Tuning an antibody against a LuxR-type protein

The starting design is an antibody Fv that rests its heavy and light chains across helices and loops of an HTH luxR-type domain-containing protein from Micromonosporaceae.

Target: MYFSTSDFERSVLQLMAAGHTDAAIARRHNVGKRTLERQVASLMARVGAPSRLALGAIAAQHKWIDLDRLLKDGQQEGV

Starting design: VH: QVQLVQSGAEVKKPGSSVKVSCKASGGTFSNYFISWVRQAPGQGLEWMGRIVLYFGTTNYAQKFQGRVTITADKSTSTAYMELSSLRSEDTAVYYCARAGYDIKYGNFNGYMDVWGQGTAVTVSS VL: DIQMTQSPSSLSASVGDRVTITCRASQSVSKWLSWYQQKPGKAPKLLIYAGDELESGVPSRFSGSGSGTDFTLTITSLQPEDFATYYCQQSFTVPFTFGQGTKVEIK

Backbone model:
């Protein structure tokens, strides 16, 4: 049970999977875009993911993202 | 039950290269990160780089970029670190260490929980 | 690169003492900091990961705390086997840099 993800990181992954831009995700978390980019790069480094696609696959495998919630988030486009 | 066994001590001339091996036993080799860390006499630990075995990708500290190559042979469960253009300041003990996860079950231990015994490399004129 | 600075560089202590070692990162590393113990002639041994998580088989007298830039390793009742050098390491971003070490010596 040695997960290296946080509530913040799971929230970011969920929004990335829903297709939000880094700028929108950063605004939702009240952080700078550069701070968000550092956090995503950090998560990729810690899990050894060479790309965001690989990170997404790892996140889905371990249920760090909620597929049912993805449908709801996608339906709230433009907010 | 995971063990990392490294190749023996080496004495090298300046300008030459050294290749240190790190053989893993126990566990599933392809699920590891293998990192390389060195320690000069009386000095602290210095991270050199790693290989992500699942993806076959590497990351190196900028200080070693261009001089270090980390590879692995999955058929023999062995990782290698090669350092070229050796200088006297490269005299150190070189460690390999595992930072592993089981991607199937999400058991990540992205910290160095298993270490090899170290390989002393001496670079002398 | 993120620089990790440990304090103190060395200390002398007696068996039974409470020992505190700090590690400061040049920029935030979130909770992604580990502590290692190293005895002369031996490979390092993992003590603490993710800032405050105790590795299996490590005595409960060891604890870690902190996040962001400031982290602490505490030994609540120093034992003879605890005289060693301690290193912090960040795993937030590559390269995964170590602190310079803290040598804990017998008084």
């Amino acid at each position: 049970m040695y997960f290296s993800t946080s509530d913040f990181e799971r929230s970011v992954l969920q929004l990335m999977a829903a297709g939000h831009t880094d700028a929108a995700i950063a605004r939702r978390h009240n952080v700078g875009k550069r701070t968000l980019e550092r956090q995503v790069a950090s998560l990729m480094a810690r899990v050894g993911a060479p790309s965001r696609l690989a990170l997404g696959a790892i996140a889905a495998q371990h249920k760090w993202i909620d597929l049912d919630r993805l449908l709801k988030d996608g339906q709230q486009e433009g907010v | 039950q995971v063990q990392l066994v490294q190749s023996g001590a080496e004495v090298k001339k300046p300008g030459s290269s050294v290749k240190v091996s790190c053989k893993a036993s126990g566990g599933t080799f392809s699920n590891y990160f293998i990192s390389w860390v060195r320690q000069a006499p009386g000095q602290g630990l210095e991270w050199m780089g790693r290989i992500v075995l699942y993806f076959g990708t590497t990351n190196y500290a900028q200080k070693f970029q261009g001089r270090v190559t980390i590879t692995a042979d999955k058929s023999t469960s062995t990782a290698y670190m090669e350092l070229s253009s050796l200088r006297s300041e490269d005299t150190a003990v070189y460690y390999c260490a595992r930072a592993g996860y089981d991607i199937k079950y999400g058991n990540f231990n992205g910290y160095m929980d298993v270490w090899g015994q170290g390989t002393a490399v001496t670079v002398s004129s | 690169d993120i620089q990790m600075t440990q304090s103190p560089s060395s200390l002398s202590a007696s068996v039974g003492d409470r020992v505190t070692i700090t590690c400061r990162a040049s920029q935030s590393v979130s909770k992604w900091l580990s502590w290692y113990q190293q005895k002369p002639g031996k490979a390092p041994k993992l003590l603490i990961y993710a800032g405050d998580e105790l590795e299996s088989g490590v005595p409960s007298r060891f604890s870690g705390s902190g996040s962001g830039t400031d982290f602490t390793l505490t030994i609540t009742s120093l034992q003879p086997e605890d005289f060693a050098t301690y290193y912090c390491q960040q795993s937030f971003t590559v390269p995964f840099t170590f602190g310079q070490g803290t040598k804990v010596e017998i008084k």

All structures here are computed, and every verdict on binding comes from a prediction about the interface, not a measurement. Antibody residues carry H: or L: for heavy or light, and target residues have no prefix. Numbering runs sequentially along each chain.

H:Phe33, H:Val52 and H:Phe55 gather around the target's Gly48 loop, while H:Arg50 hydrogen-bonds to the backbone of Ala45. H:Phe108 leans on Val47 and His62, and L:Phe92 lies along the helix bearing Arg38, Gln39 and Ser42. Each step is compared with the baseline, the best design so far.

1. What does H:Val52→Tyr do in CDR-H2? Result: it scores far below the baseline. Valine sits against Gly48, whereas the tyrosine variant cannot be placed reliably. Glycine allows a close approach, which probably leaves no room for a ring.

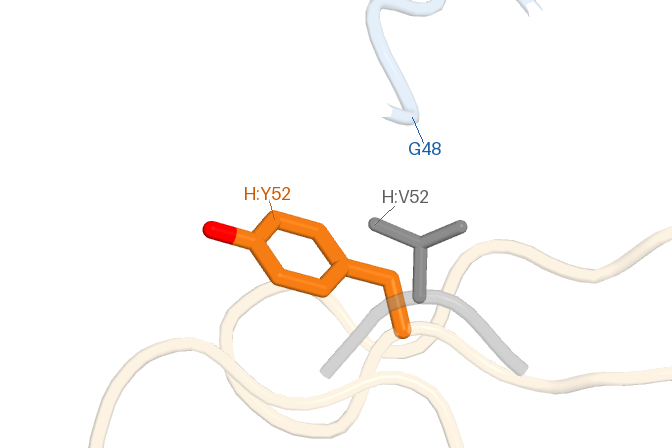
H:Val52→Tyr near Gly48, overlaid on the earlier pose, with the old side chain gray, the new one orange and target residues blue. These views use one predicted model apiece and draw its polar contacts as dashes; the text counts only contacts that most of the models share.

2. How does H:Gly110→Ser fare in CDR-H3? Result: it is predicted to bind better and becomes the baseline. Glycine only grazes Arg46, but serine rests against it, plausibly filling a small gap. H:Phe108 also gains contact with Ile58.

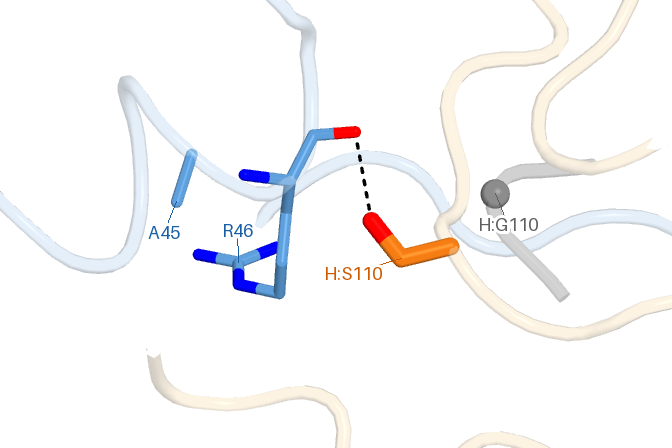
H:Gly110→Ser beside Ala45 and Arg46.

3. What about H:Ile103→Pro in CDR-H3 with L:Glu53→Asn in CDR-L2? Result: the pair scores about level, and the baseline stays. Proline loses the backbone hydrogen bond to His62, and neither residue at L:53 holds the target. Light-chain contacts with Thr5 and Gln39 also lapse, at no evident net cost.

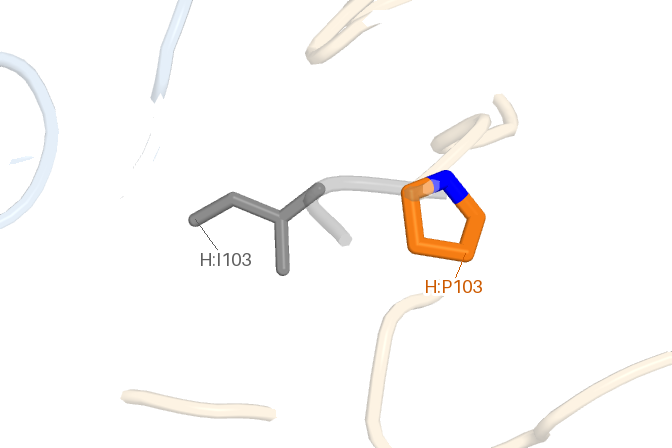
H:Ile103→Pro, with the old binder overlaid on the new pose.

4. What follows from L:Phe92→Tyr in CDR-L3? Result: it underperforms in silico. Tyrosine keeps the Ser42 contacts but leaves Arg38 and Gln39. The pose shifts, L:Gln27 loses its hydrogen bond to Arg38, and H:Phe108 releases Ser4 and Ile58. The added hydroxyl may not fit where the plain ring lies.

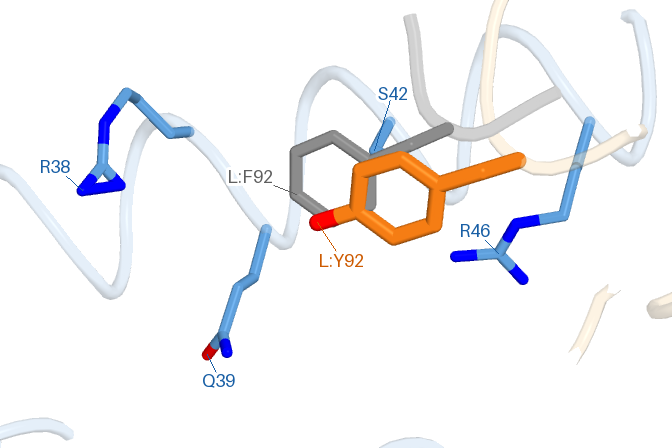
L:Phe92→Tyr with Arg38, Gln39, Ser42 and Arg46.

5. And L:Phe92→Leu at the same position? Result: it is predicted to bind far worse. Leucine touches only Ser42, without the backbone hydrogen bond, and the L:Gln27 bond to Arg38 disappears, although H:Thr57 reaches Pro50. Hydrophobicity alone seems insufficient without a broad, flat ring.

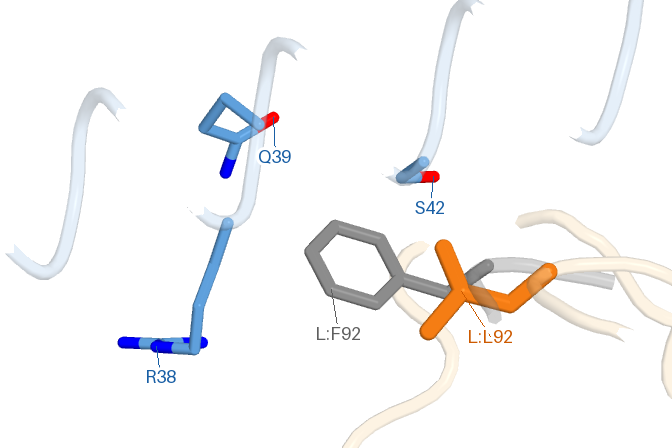
L:Phe92→Leu with Arg38, Gln39 and Ser42.

6. How do H:Phe108→Tyr in CDR-H3 and L:Phe92→His fare together? Result: they score far below the baseline. Tyrosine keeps Val47 and finds Phe3, but gives up Ser4, Ile58, His62 and Trp64. Histidine hydrogen-bonds to Ser42 yet no longer covers Arg38 or Gln39. Either swap could be responsible.

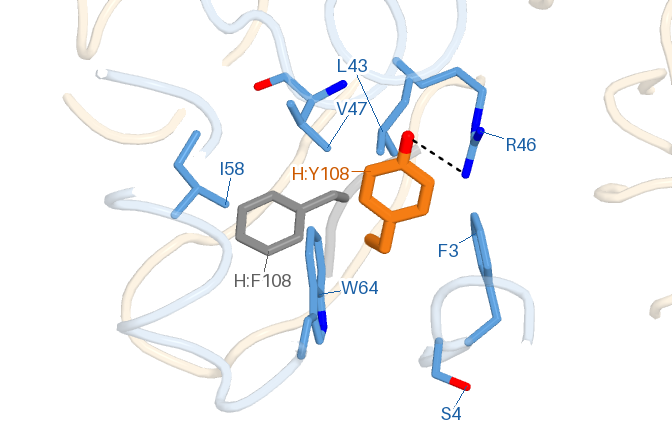
H:Phe108→Tyr among Phe3, Ser4, Val47, Ile58 and Trp64.

7. What does L:Ala50→Gly do in CDR-L2? Result: it is predicted to be tolerated, with no gain, and is not kept. Neither residue has a lasting target contact. H:Phe108 loses its hold on Ser4, Ile58 and His62, so the contacts do not explain the unchanged outcome.

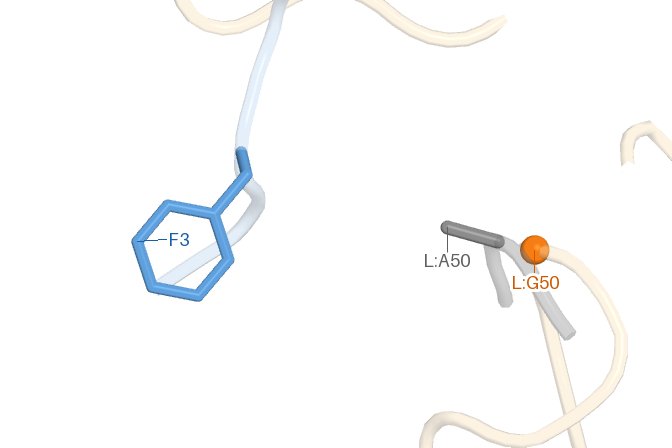
L:Ala50→Gly near Phe3.

8. What about H:Phe55→Tyr in CDR-H2 with H:Asp113→Trp in CDR-H3? Result: the design is less likely to bind, by the model. Phenylalanine spans Gly48, Ala49, Pro50, Ala54 and Ile58, while tyrosine retains only Pro50. H:113 stays off the target, so a hydroxyl on this nonpolar patch is the likelier, though unisolated, cause.

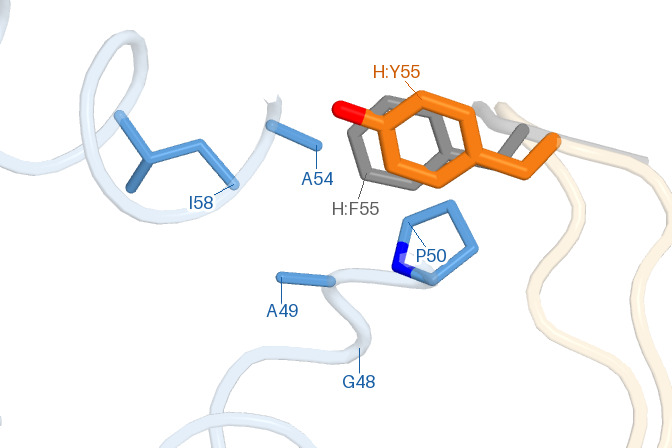
H:Phe55→Tyr with Gly48, Ala49, Pro50, Ala54 and Ile58.

9. What happens with H:Phe55→Leu and L:Phe92→Asp? Result: the combination is predicted to be severely damaging. Leucine merely skims the patch that phenylalanine covers. Aspartate forms a salt bridge with Arg38 and hydrogen bonds with Ser42, but the ring's packing is gone, as is the L:Gln27 bond to Arg38. The new polar contacts apparently cannot repay the loss of both rings.

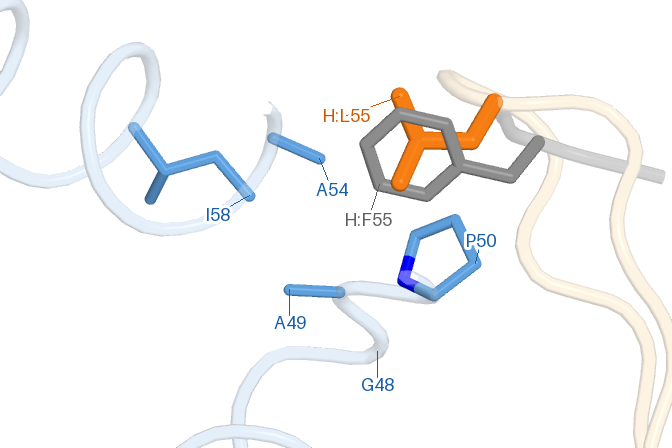
H:Phe55→Leu with Gly48, Ala49, Pro50, Ala54 and Ile58.

10. How about H:Arg50→Trp in CDR-H2 with H:Asn109→Ala in CDR-H3? Result: the pair underperforms heavily in silico. In the baseline, arginine bonds to the Ala45 backbone and asparagine just brushes Arg46. The variant has no dependable placement, and losing the arginine is the more plausible reason.

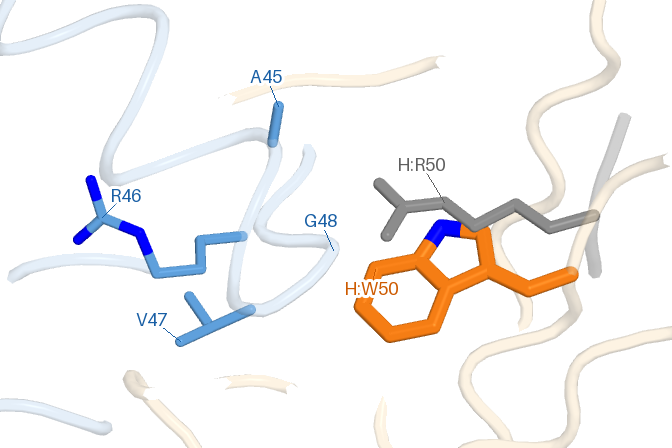
H:Arg50→Trp beside Ala45, Arg46, Val47 and Gly48.

11. What if H:Phe108→Tyr comes with L:Thr93→Leu in CDR-L3? Result: the design scores above the baseline, and both swaps carry forward. Tyrosine loses the Ser4 bond but keeps Val47, Ile58, His62 and Trp64, adding Phe3 and a hydrogen bond to His62. Leucine settles on Ala41 and Ser42, where threonine makes no lasting contact. The credit is undivided, but Tyr108 now looks a weaker suspect for step 6.

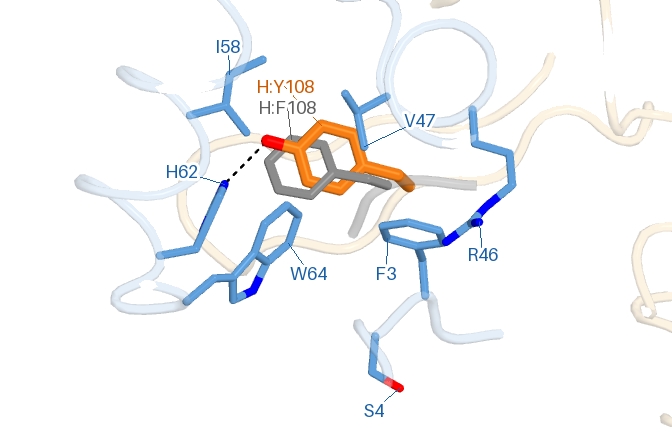
H:Phe108→Tyr among Phe3, Val47, Ile58, His62 and Trp64.

12. What do H:Arg50→Gly and, in CDR-L3, L:Val94→Ile do? Result: predicted binding is far worse. No trustworthy pose emerges. Valine only grazes Ala45, whereas arginine hydrogen-bonds to its backbone, so suspicion again falls on removing arginine.

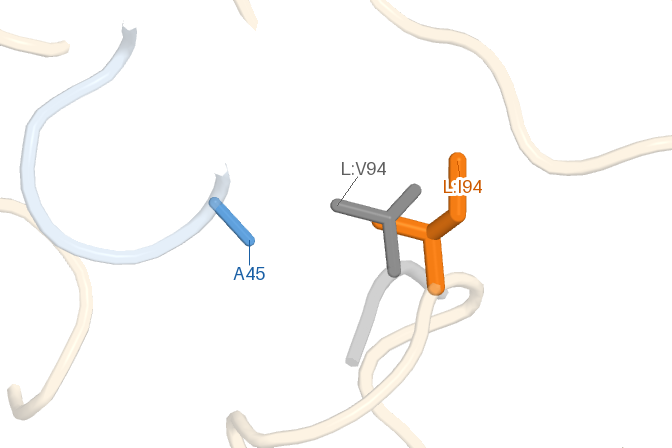
L:Val94→Ile near Ala45, overlaid on the earlier pose.

13. How does L:Phe92→Met fare? Result: it scores below the baseline. Methionine preserves the packing and backbone bond at Ser42 but misses Arg38 and Gln39. A flexible chain seems a poor substitute for the ring along this helix.

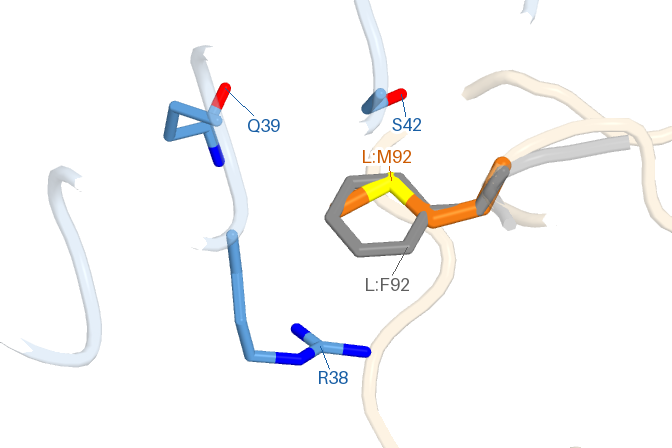
L:Phe92→Met with Arg38, Gln39 and Ser42.

14. What about H:Ile103→Ser and H:Lys104→Leu in CDR-H3? Result: predicted binding is about unchanged, and neither is kept. Isoleucine's faint contact with Gln61 and His62 vanishes, and H:104 engages nothing before or after. H:Tyr108 slips off Trp64 without an apparent penalty.

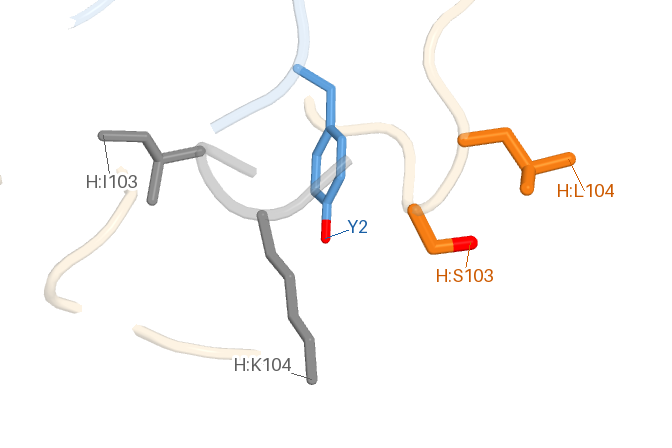
H:Ile103→Ser and H:Lys104→Leu near Tyr2, with the old binder overlaid on the new pose.

15. What follows from H:Tyr105→Thr and H:Ser110→Thr in CDR-H3? Result: the pair is predicted to be advantageous and becomes the baseline. H:Thr110 presses on Arg46, which serine by now only brushes, and H:Thr105 grazes His62, where tyrosine has no stable contact. H:Tyr108 gains packing and a hydrogen bond with Arg46, and framework residue L:Tyr49 meets Phe3. A snugger fit around Arg46 may explain the gain, though neither swap is tested alone.

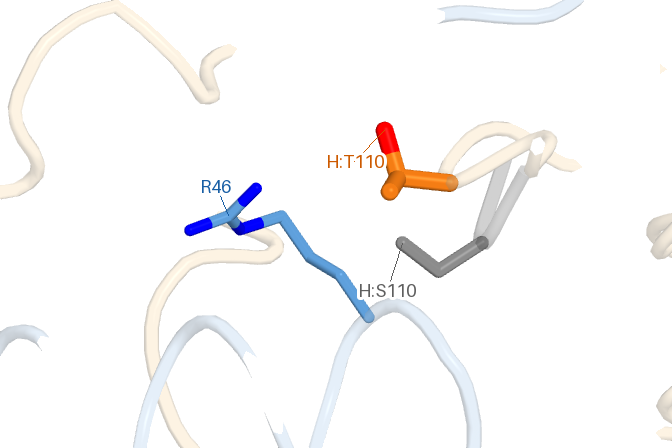
H:Ser110→Thr beside Arg46.

16. What does H:Tyr32→Phe do in CDR-H1? Result: it scores on a par with the baseline and is left behind. Neither ring engages the target. H:Tyr101 loses its hydrogen bond to His62, apparently at little cost.

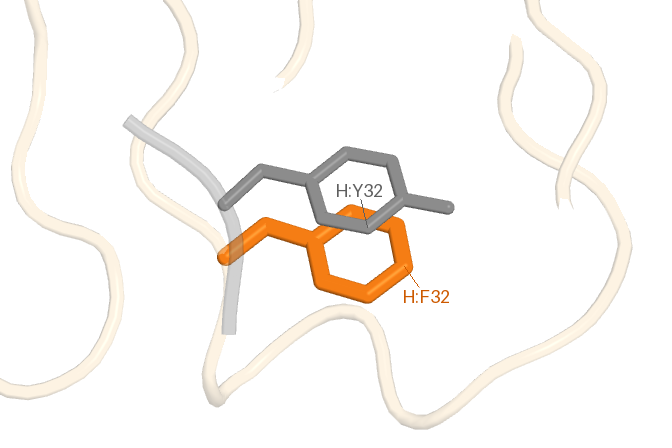
A close-up of H:Tyr32→Phe.

17. How do H:Thr110→Ser and L:Val94→Leu fare? Result: they perform about the same in silico, so the baseline holds. Serine keeps threonine's contact with Arg46, and leucine sits more fully on Ala45 than valine does. Both swaps may be neutral, or their effects may cancel.

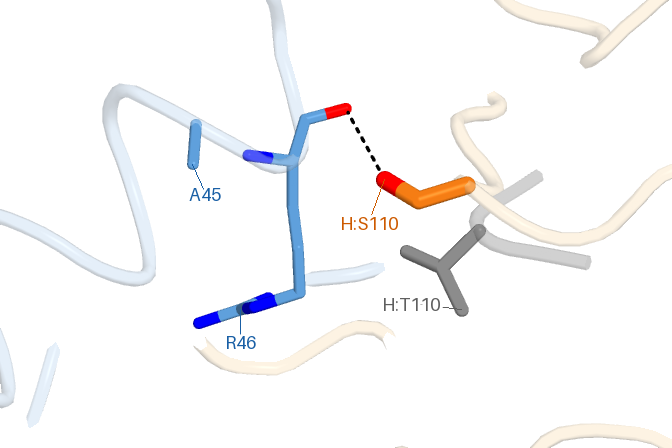
H:Thr110→Ser beside Ala45 and Arg46.

18. What about H:Arg50→Gly with H:Tyr101→Trp in CDR-H3? Result: by the model, this design is far less likely to bind. The swaps replace both the arginine at Ala45 and a tyrosine that touches Val47 and bonds to His62. No reliable pose is found, as with the other variants lacking H:Arg50.

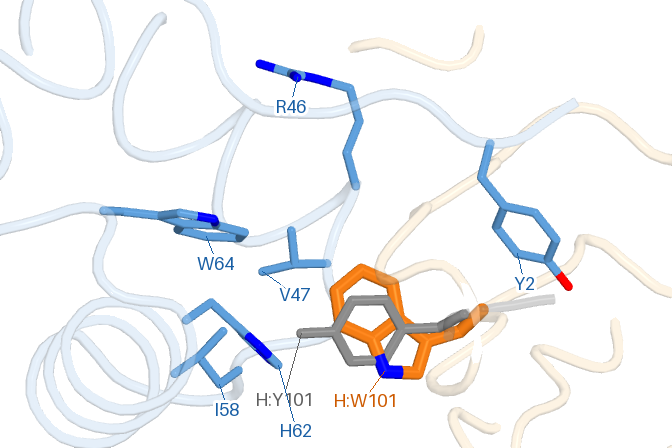
H:Tyr101→Trp overlaid on the earlier pose, near Tyr2, Arg46, Val47, Ile58, His62 and Trp64.

The best design is the one from step 15, which is predicted to bind far better than the start, with a confidently modelled interface. It carries H:Tyr105→Thr, H:Phe108→Tyr, H:Gly110→Thr and L:Thr93→Leu.

Final design: VH: QVQLVQSGAEVKKPGSSVKVSCKASGGTFSNYFISWVRQAPGQGLEWMGRIVLYFGTTNYAQKFQGRVTITADKSTSTAYMELSSLRSEDTAVYYCARAGYDIKTGNYNTYMDVWGQGTAVTVSS VL: DIQMTQSPSSLSASVGDRVTITCRASQSVSKWLSWYQQKPGKAPKLLIYAGDELESGVPSRFSGSGSGTDFTLTITSLQPEDFATYYCQQSFLVPFTFGQGTKVEIK

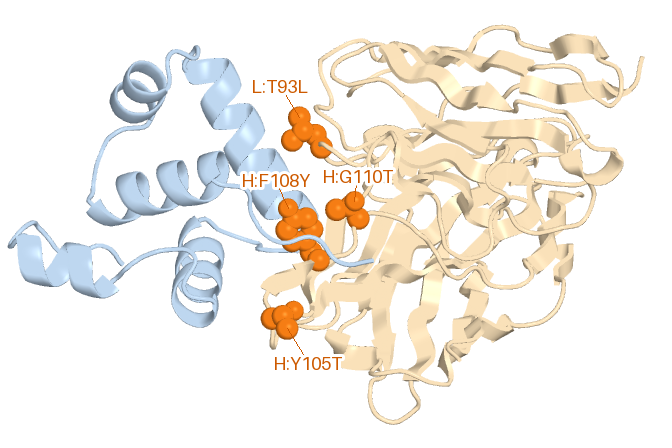
The final complex, with the target pale blue, the binder pale orange and side chains that differ from the start as orange spheres.

The predictions favor phenylalanine at L:92, along Arg38, Gln39 and Ser42, and a compact valine at H:52 against Gly48. On the evidence of paired swaps, they also favor phenylalanine at H:55, over the nonpolar patch around Pro50, and arginine at H:50, reaching the Ala45 backbone.

Around that core, they favor serine or threonine at H:110 against Arg46, and tyrosine at H:108 near Phe3 and Val47 together with leucine at L:93 on Ala41 and Ser42. Positions H:32, H:103, H:104, L:50 and L:53 appear forgiving of the swaps tried. The model argues against a bulky ring at H:52, removing H:Arg50, and trading the phenylalanines at H:55 and L:92 for polar or aliphatic side chains, even where a new hydrogen bond or salt bridge forms.